# Reading a minibinder's interface with UreE

A tyrosine sits on a loop of UreE, the urease accessory protein from Acinetobacter baylyi, offering a broad ring to pack against and a hydroxyl for hydrogen bonding. An 87-residue minibinder was modelled against the surface around it. Every structure and binding outcome here is a computational prediction from a model, not a measured result.

Target sequence: MKIYTQRLDEIASDQTFETLELTFDTRQKSRFRATLTNGTDIGADLPRTGILRSGSFIATNEGDILRIDAKPEQLMQVTAKTDFELLKAAYHLGNRHVPLMLTPYALYFEPDHVLAEMVEGLGLQVKQVEHAFEPESGAYAQHNHDHRLSPIKSLHHVH

Starting binder: GKEFKEFLKLLEKLLKSKDRIEKGDLMQEAADIMYKHVGSPAFDVKKISKKDRKLLKKLFKELEKKGIPPQYMVPRGNFLEEVMKDQ

That tyrosine, target Y105, lay against R20, K23 and M27 of the binder's second helix and I68 of a binder loop. The same helix continued across the target's strands toward H131. Each variant carried one or more swaps in the binder and was compared with the reference, the best design up to that point.

## 1. I21->F

The calculation strongly disfavored I21->F. On the binder's second helix, I21 had packed against target loop residues A80 and K81. Phenylalanine touched target T79 instead, and binder R20 gained a hydrogen bond to the backbone of target A80. A flat, bulky ring may suit this spot less well than compact, branched isoleucine.

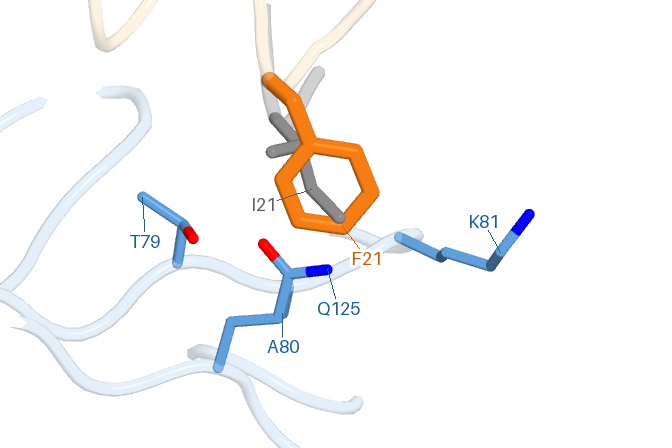
I21->F near target T79, A80 and K81, with the old side chain gray, the new one orange and target residues blue. These views use one predicted model apiece and draw its polar contacts as dashes; the text goes by what most predictions agree on, which may be fewer bonds.

## 2. Q28->V

Q28->V was disfavored by the calculation. From the second helix, glutamine had hydrogen-bonded to target Y108 and the backbone of E130 while packing on V129 and H131. Valine packed on target Y108 and H131 but made no hydrogen bonds and missed V129. It was probably too short to span this stretch of strand.

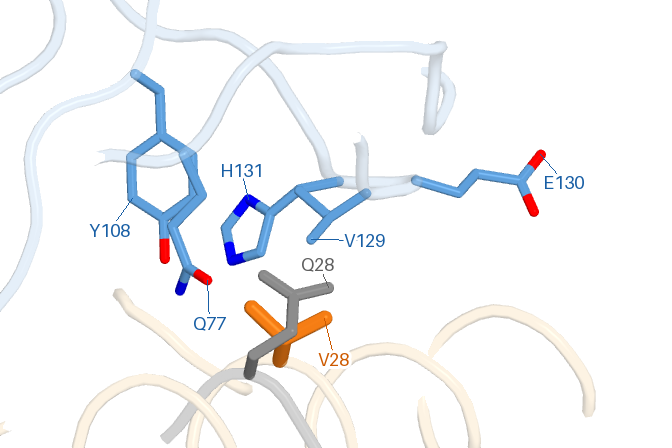
Q28->V beside target Y108, V129, E130 and H131.

## 3. R20->S, K23->F and R76->I

Together, R20->S, K23->F and R76->I were heavily disfavored. Binder R20 had formed a salt bridge with target D83 and lain along K81, T82 and Y105. Binder K23 had hydrogen-bonded to that tyrosine, while loop residue R76 only grazed target D69. The variant could not be placed reliably. Losing the long, charged R20 is a plausible cause, but no swap was tested alone.

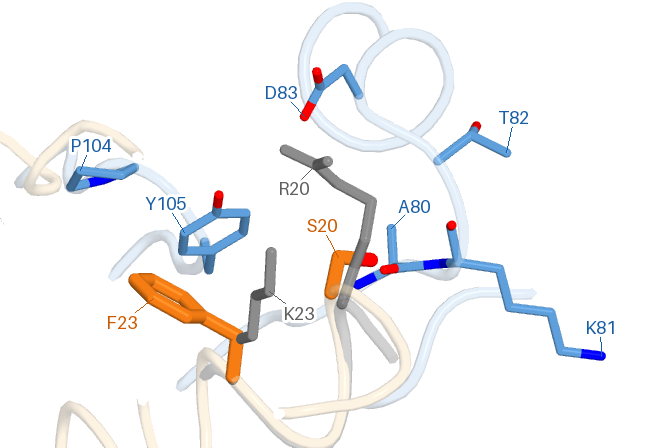
R20->S and K23->F near target K81, D83 and Y105, with the variant laid onto the earlier design's pose.

## 4. D32->N and R76->P

The calculation favored the pair D32->N and R76->P. Binder position 32 only brushed target E130 before and after, though removing a negative charge near a glutamate may have helped. In the binder loop, proline packed on target S54, where arginine had made only glancing contact with D69. Binder Y35 gained packing on target A70, while Q28 lost its hydrogen bond to target Y108. Credit could not be divided, and both swaps entered the reference.

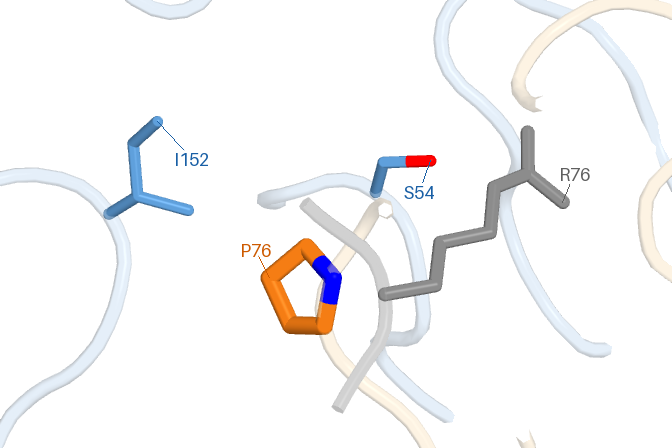
R76->P near target S54 and I152, with the old binder laid onto the new pose.

## 5. D25->N, Q28->W and A31->S

D25->N, Q28->W and A31->S, all on the second helix, were favored as a group. Binder N25 replaced a salt bridge to target K127 with a hydrogen bond. W28 kept glutamine's packing on target Y108, V129 and H131 and its bond to the E130 backbone. S31 added a hydrogen bond to target H131, which also gained packing from binder N32 and Y35. Fuller coverage of that histidine may explain the gain. All three swaps were carried forward.

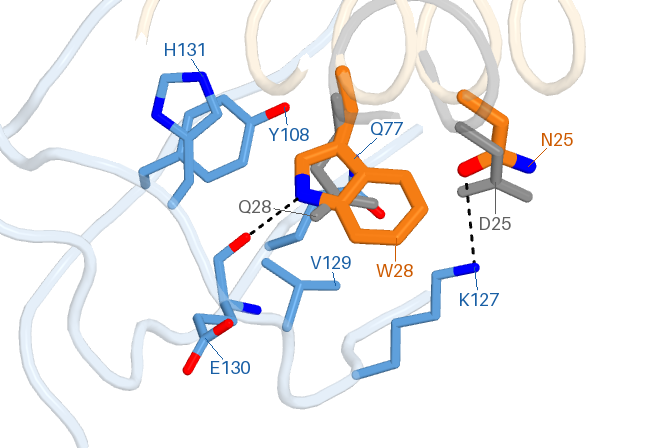
Q28->W and D25->N near target Y108, K127, V129 and H131.

## 6. K23->E, N32->T and Y72->L

The variant with K23->E, N32->T and Y72->L was strongly disfavored by the calculation. In the reference, binder K23 rested on target Y105, N32 hydrogen-bonded to the target's E130 backbone, and loop residue Y72 covered target T103 and P104. No dependable pose emerged afterward. A charge reversal, a shortened polar side chain and a lost aromatic ring were all possible causes.

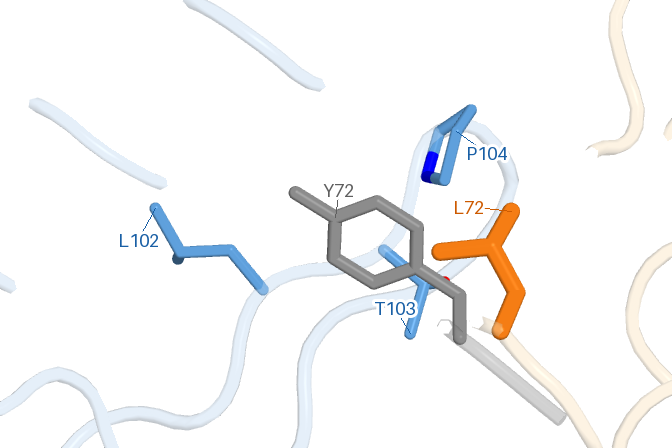
Y72->L beside target L102, T103 and P104.

## 7. G24->T and V38->D

Combining G24->T with V38->D was sharply disfavored. Binder G24, on the second helix, had lightly touched target Q77, Y105 and Y108, and loop residue V38 had skimmed target R67. The variant's placement was too uncertain to read contacts from. Threonine may have crowded the spot where the helix approached the target, though the aspartate could also have contributed.

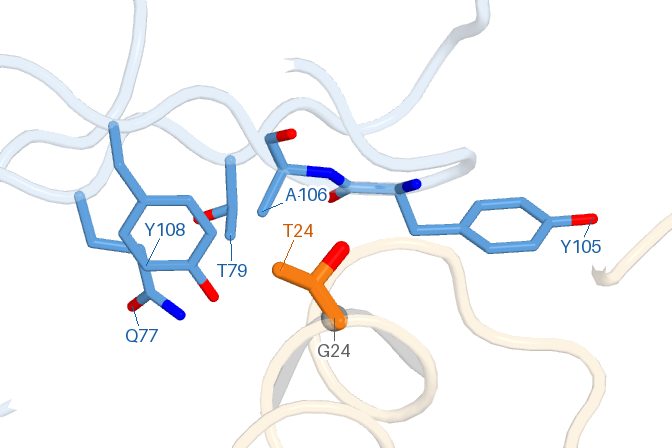
G24->T near target Q77, Y105 and Y108, with the variant laid onto the earlier design's pose.

## 8. G39->A, I68->T and L80->V

The calculation had no real preference when G39->A, I68->T and L80->V were made together. Binder T68 kept isoleucine's packing on target Y105 and added a hydrogen bond to it. Position 39 still only grazed target R67, and position 80, in the binder's fourth helix, had no lasting contact either way. Elsewhere, binder P76 gained packing while Y35 lost a hydrogen bond to target E134, so gains and losses may have cancelled. The reference was retained.

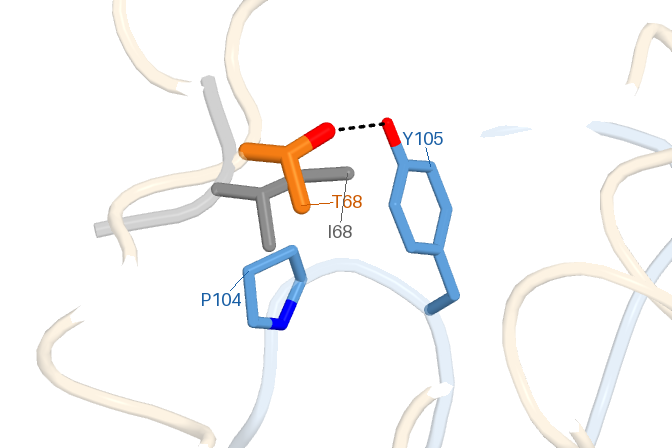
I68->T beside target P104 and Y105.

## 9. G24->S and P75->G

G24->S with P75->G was disfavored by a wide margin. Serine packed on target Y105, which glycine had only brushed, and the binder loop lost the faint contact of P75 with target S54. Even a small side chain at 24 might disturb the helix's seating, but exchanging rigid proline for flexible glycine could also have loosened the loop.

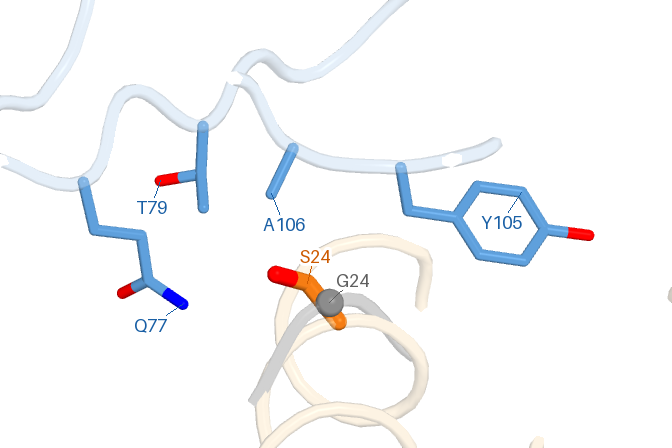
G24->S near target Q77, T79 and Y105.

## 10. I21->L

I21->L alone was strongly disfavored. Leucine kept isoleucine's packing on target T79 and A80 and added K81, so the contacts do not explain the result. Taken with the phenylalanine variant, it suggests that hydrophobicity was not enough and that isoleucine's shape, branched close to the backbone, mattered.

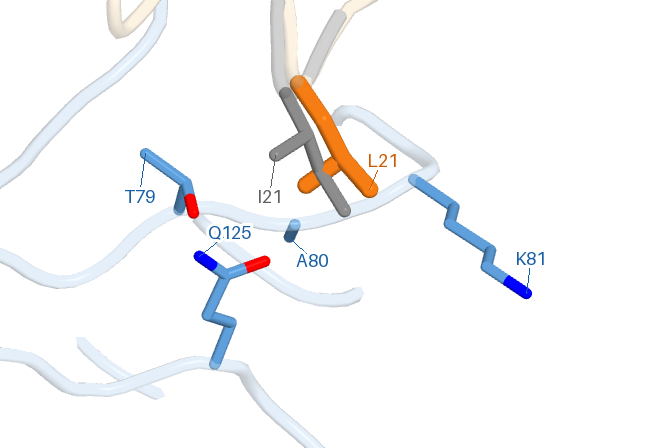
I21->L beside target T79, A80 and K81.

## 11. G24->N

The calculation disfavored G24->N. Asparagine packed on target Y105, but binder I21 lost its hold on target T79 and A80, and binder N25 lost its hydrogen bond to target K127. New contacts from binder R20 and P76 did not make up for this. The side chain probably shifted the helix. That reading also fits the threonine and serine variants, although their larger losses came with other swaps.

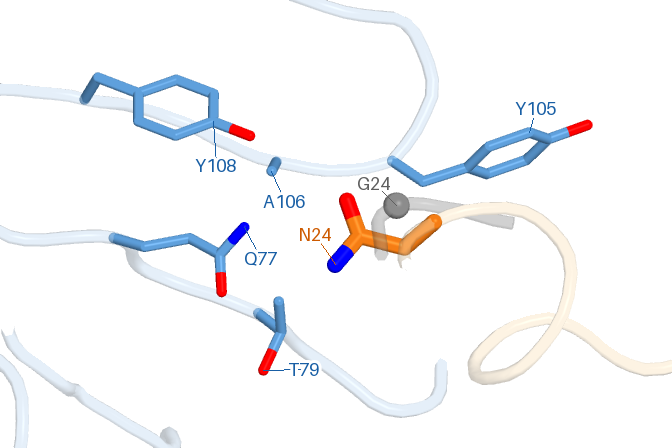
G24->N near target Q77, T79, Y105 and Y108.

## 12. N25->D

Reverting with N25->D was neither favored nor disfavored. Aspartate restored the salt bridge to target K127 in place of asparagine's hydrogen bond. Either partner apparently suited this lysine, which suggests that the gain in variant 5 came from position 28, position 31 or both. The reference kept N25.

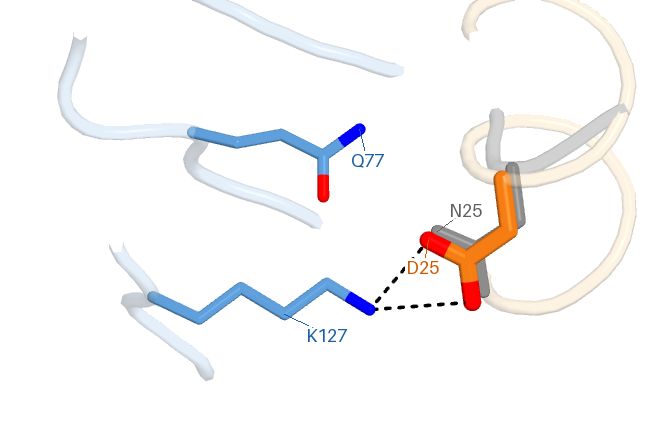
N25->D beside target Q77 and K127.

## 13. I68->M

The calculation was essentially indifferent to I68->M. Methionine packed on target Y105 as isoleucine had. Since threonine had also been accommodated in variant 8, this binder loop position seemed tolerant of different shapes and polarities. Isoleucine stayed.

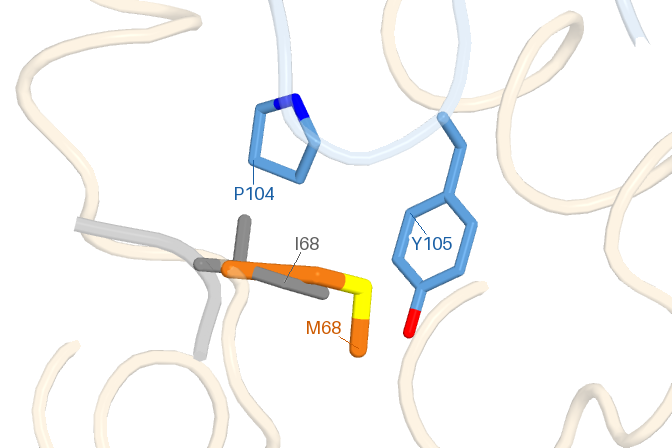
I68->M beside target P104 and Y105.

## 14. R20->K, K23->Q and Q71->N

R20->K, K23->Q and Q71->N were heavily disfavored in combination. Binder K20 preserved the salt bridge to target D83 and the packing on K81 and Y105, but no longer touched T82. Q23 still lay on target Y105, and binder position 71 made no steady contact in either form. Arginine's broad guanidinium group may fit better than lysine's amine, but such small contact changes hardly account for the loss, and no swap was isolated.

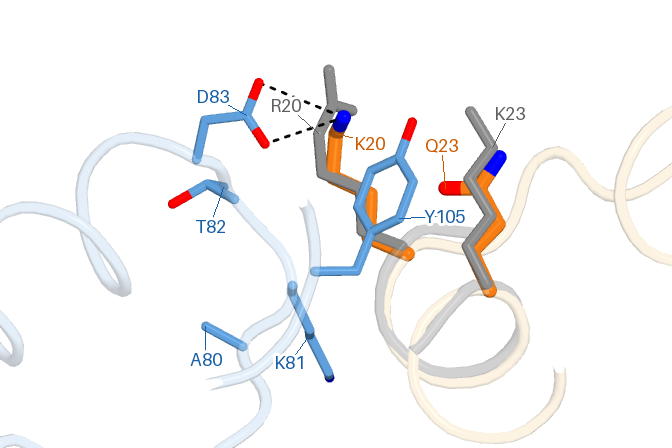
R20->K and K23->Q near target K81, T82, D83 and Y105.

## 15. W28->R

W28->R was favored by the calculation and became part of the reference. Arginine kept the packing on target V129 and H131 but gave up Y108 and the hydrogen bond to the E130 backbone. It also brought a positive charge close to target K127, while binder N25 and S31 lost their hydrogen bonds. These contacts do not explain the improvement. Glutamine, tryptophan and arginine all reached target V129 whereas valine did not, so length may be a basic requirement here.

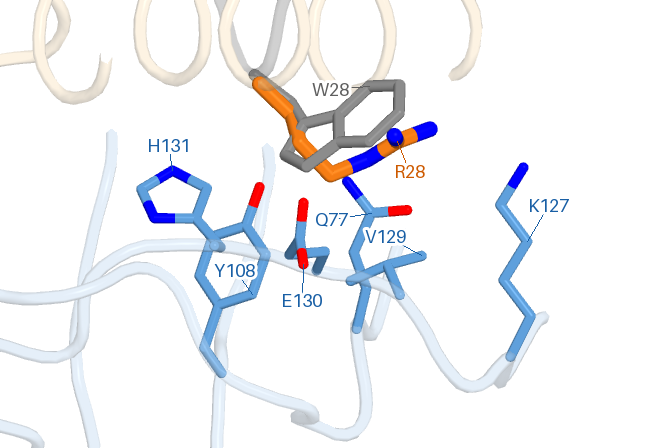
W28->R near target Y108, K127, V129, E130 and H131.

## 16. E64->R and Q71->R

E64->R and Q71->R together left the calculation's preference about where it was. Neither position 64, in the binder's third helix, nor position 71, in a loop, touched the target steadily before or after. The added positive charge apparently found no lasting partner, and neither swap was kept.

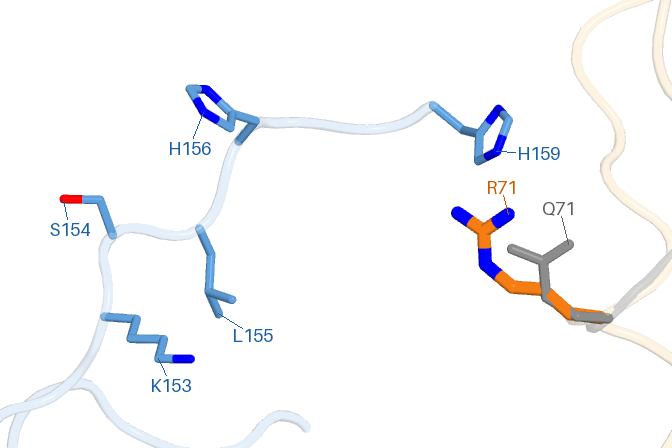
Q71->R with target K153, L155, H156 and H159.

## 17. P70->S and G77->Y

With P70->S and G77->Y, the calculation favored neither variant nor reference. Binder position 70 stayed out of steady contact. Y77, unlike the glycine it replaced, hydrogen-bonded to target S54 and packed on S54, G55, R67 and D69. The larger interface brought no predicted benefit, perhaps because changing a proline and a glycine cost the loop its preferred shape. Both swaps were left out.

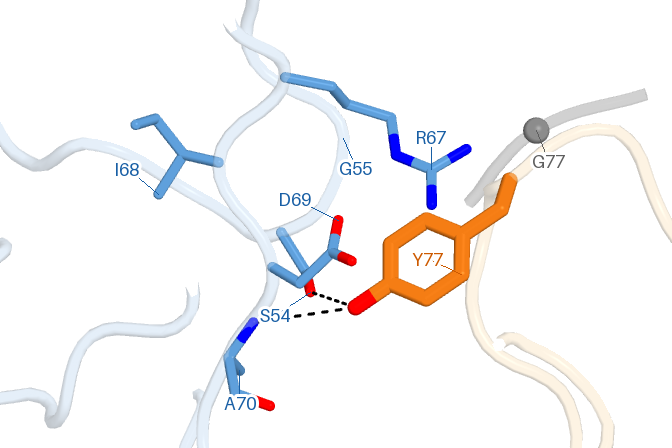
G77->Y beside target S54, G55, R67 and D69.

## What the target asks of a binder

The best design overall was variant 15, which differed from the start by D25->N, Q28->R, A31->S, D32->N and R76->P. The calculation favored it strongly over the starting binder, and its predicted interface was confident.

Final binder: GKEFKEFLKLLEKLLKSKDRIEKGNLMREASNIMYKHVGSPAFDVKKISKKDRKLLKKLFKELEKKGIPPQYMVPPGNFLEEVMKDQ

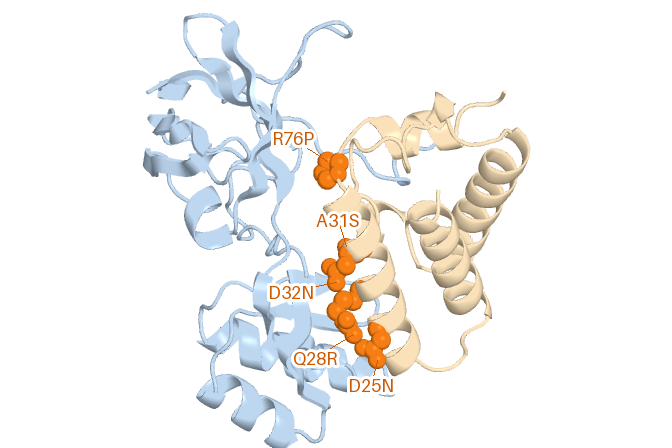
The whole final complex, with the target pale blue, the binder pale orange and side chains that differ from the start as orange spheres.

The predictions favor a binder whose second helix carries most of the interface. They favor isoleucine at 21 against target T79 and A80, glycine at 24 where the helix passes close, and a long side chain at 28 across target V129 and H131, with arginine the best of those tried. Binder R20 paired with target D83, K23 lay on target Y105, and Y72 covered target T103 and P104. These seem worth keeping, although they were only changed alongside other residues.

The favored design also placed N32 by the target's E130 backbone and P76 on target S54, two swaps supported only as a pair. Its Y35 on target A70 and A132, and M27 on target P104, were never varied. There was freedom at binder position 25, which accepted asparagine or aspartate, and at 68, which accepted isoleucine, methionine or threonine.

The predictions argue against leucine or phenylalanine at 21, an added side chain at 24, and a short, branched residue at 28. They also caution against judging a swap by its contacts alone, since extra packing, a hydrogen bond or a salt bridge often brought no gain in predicted binding.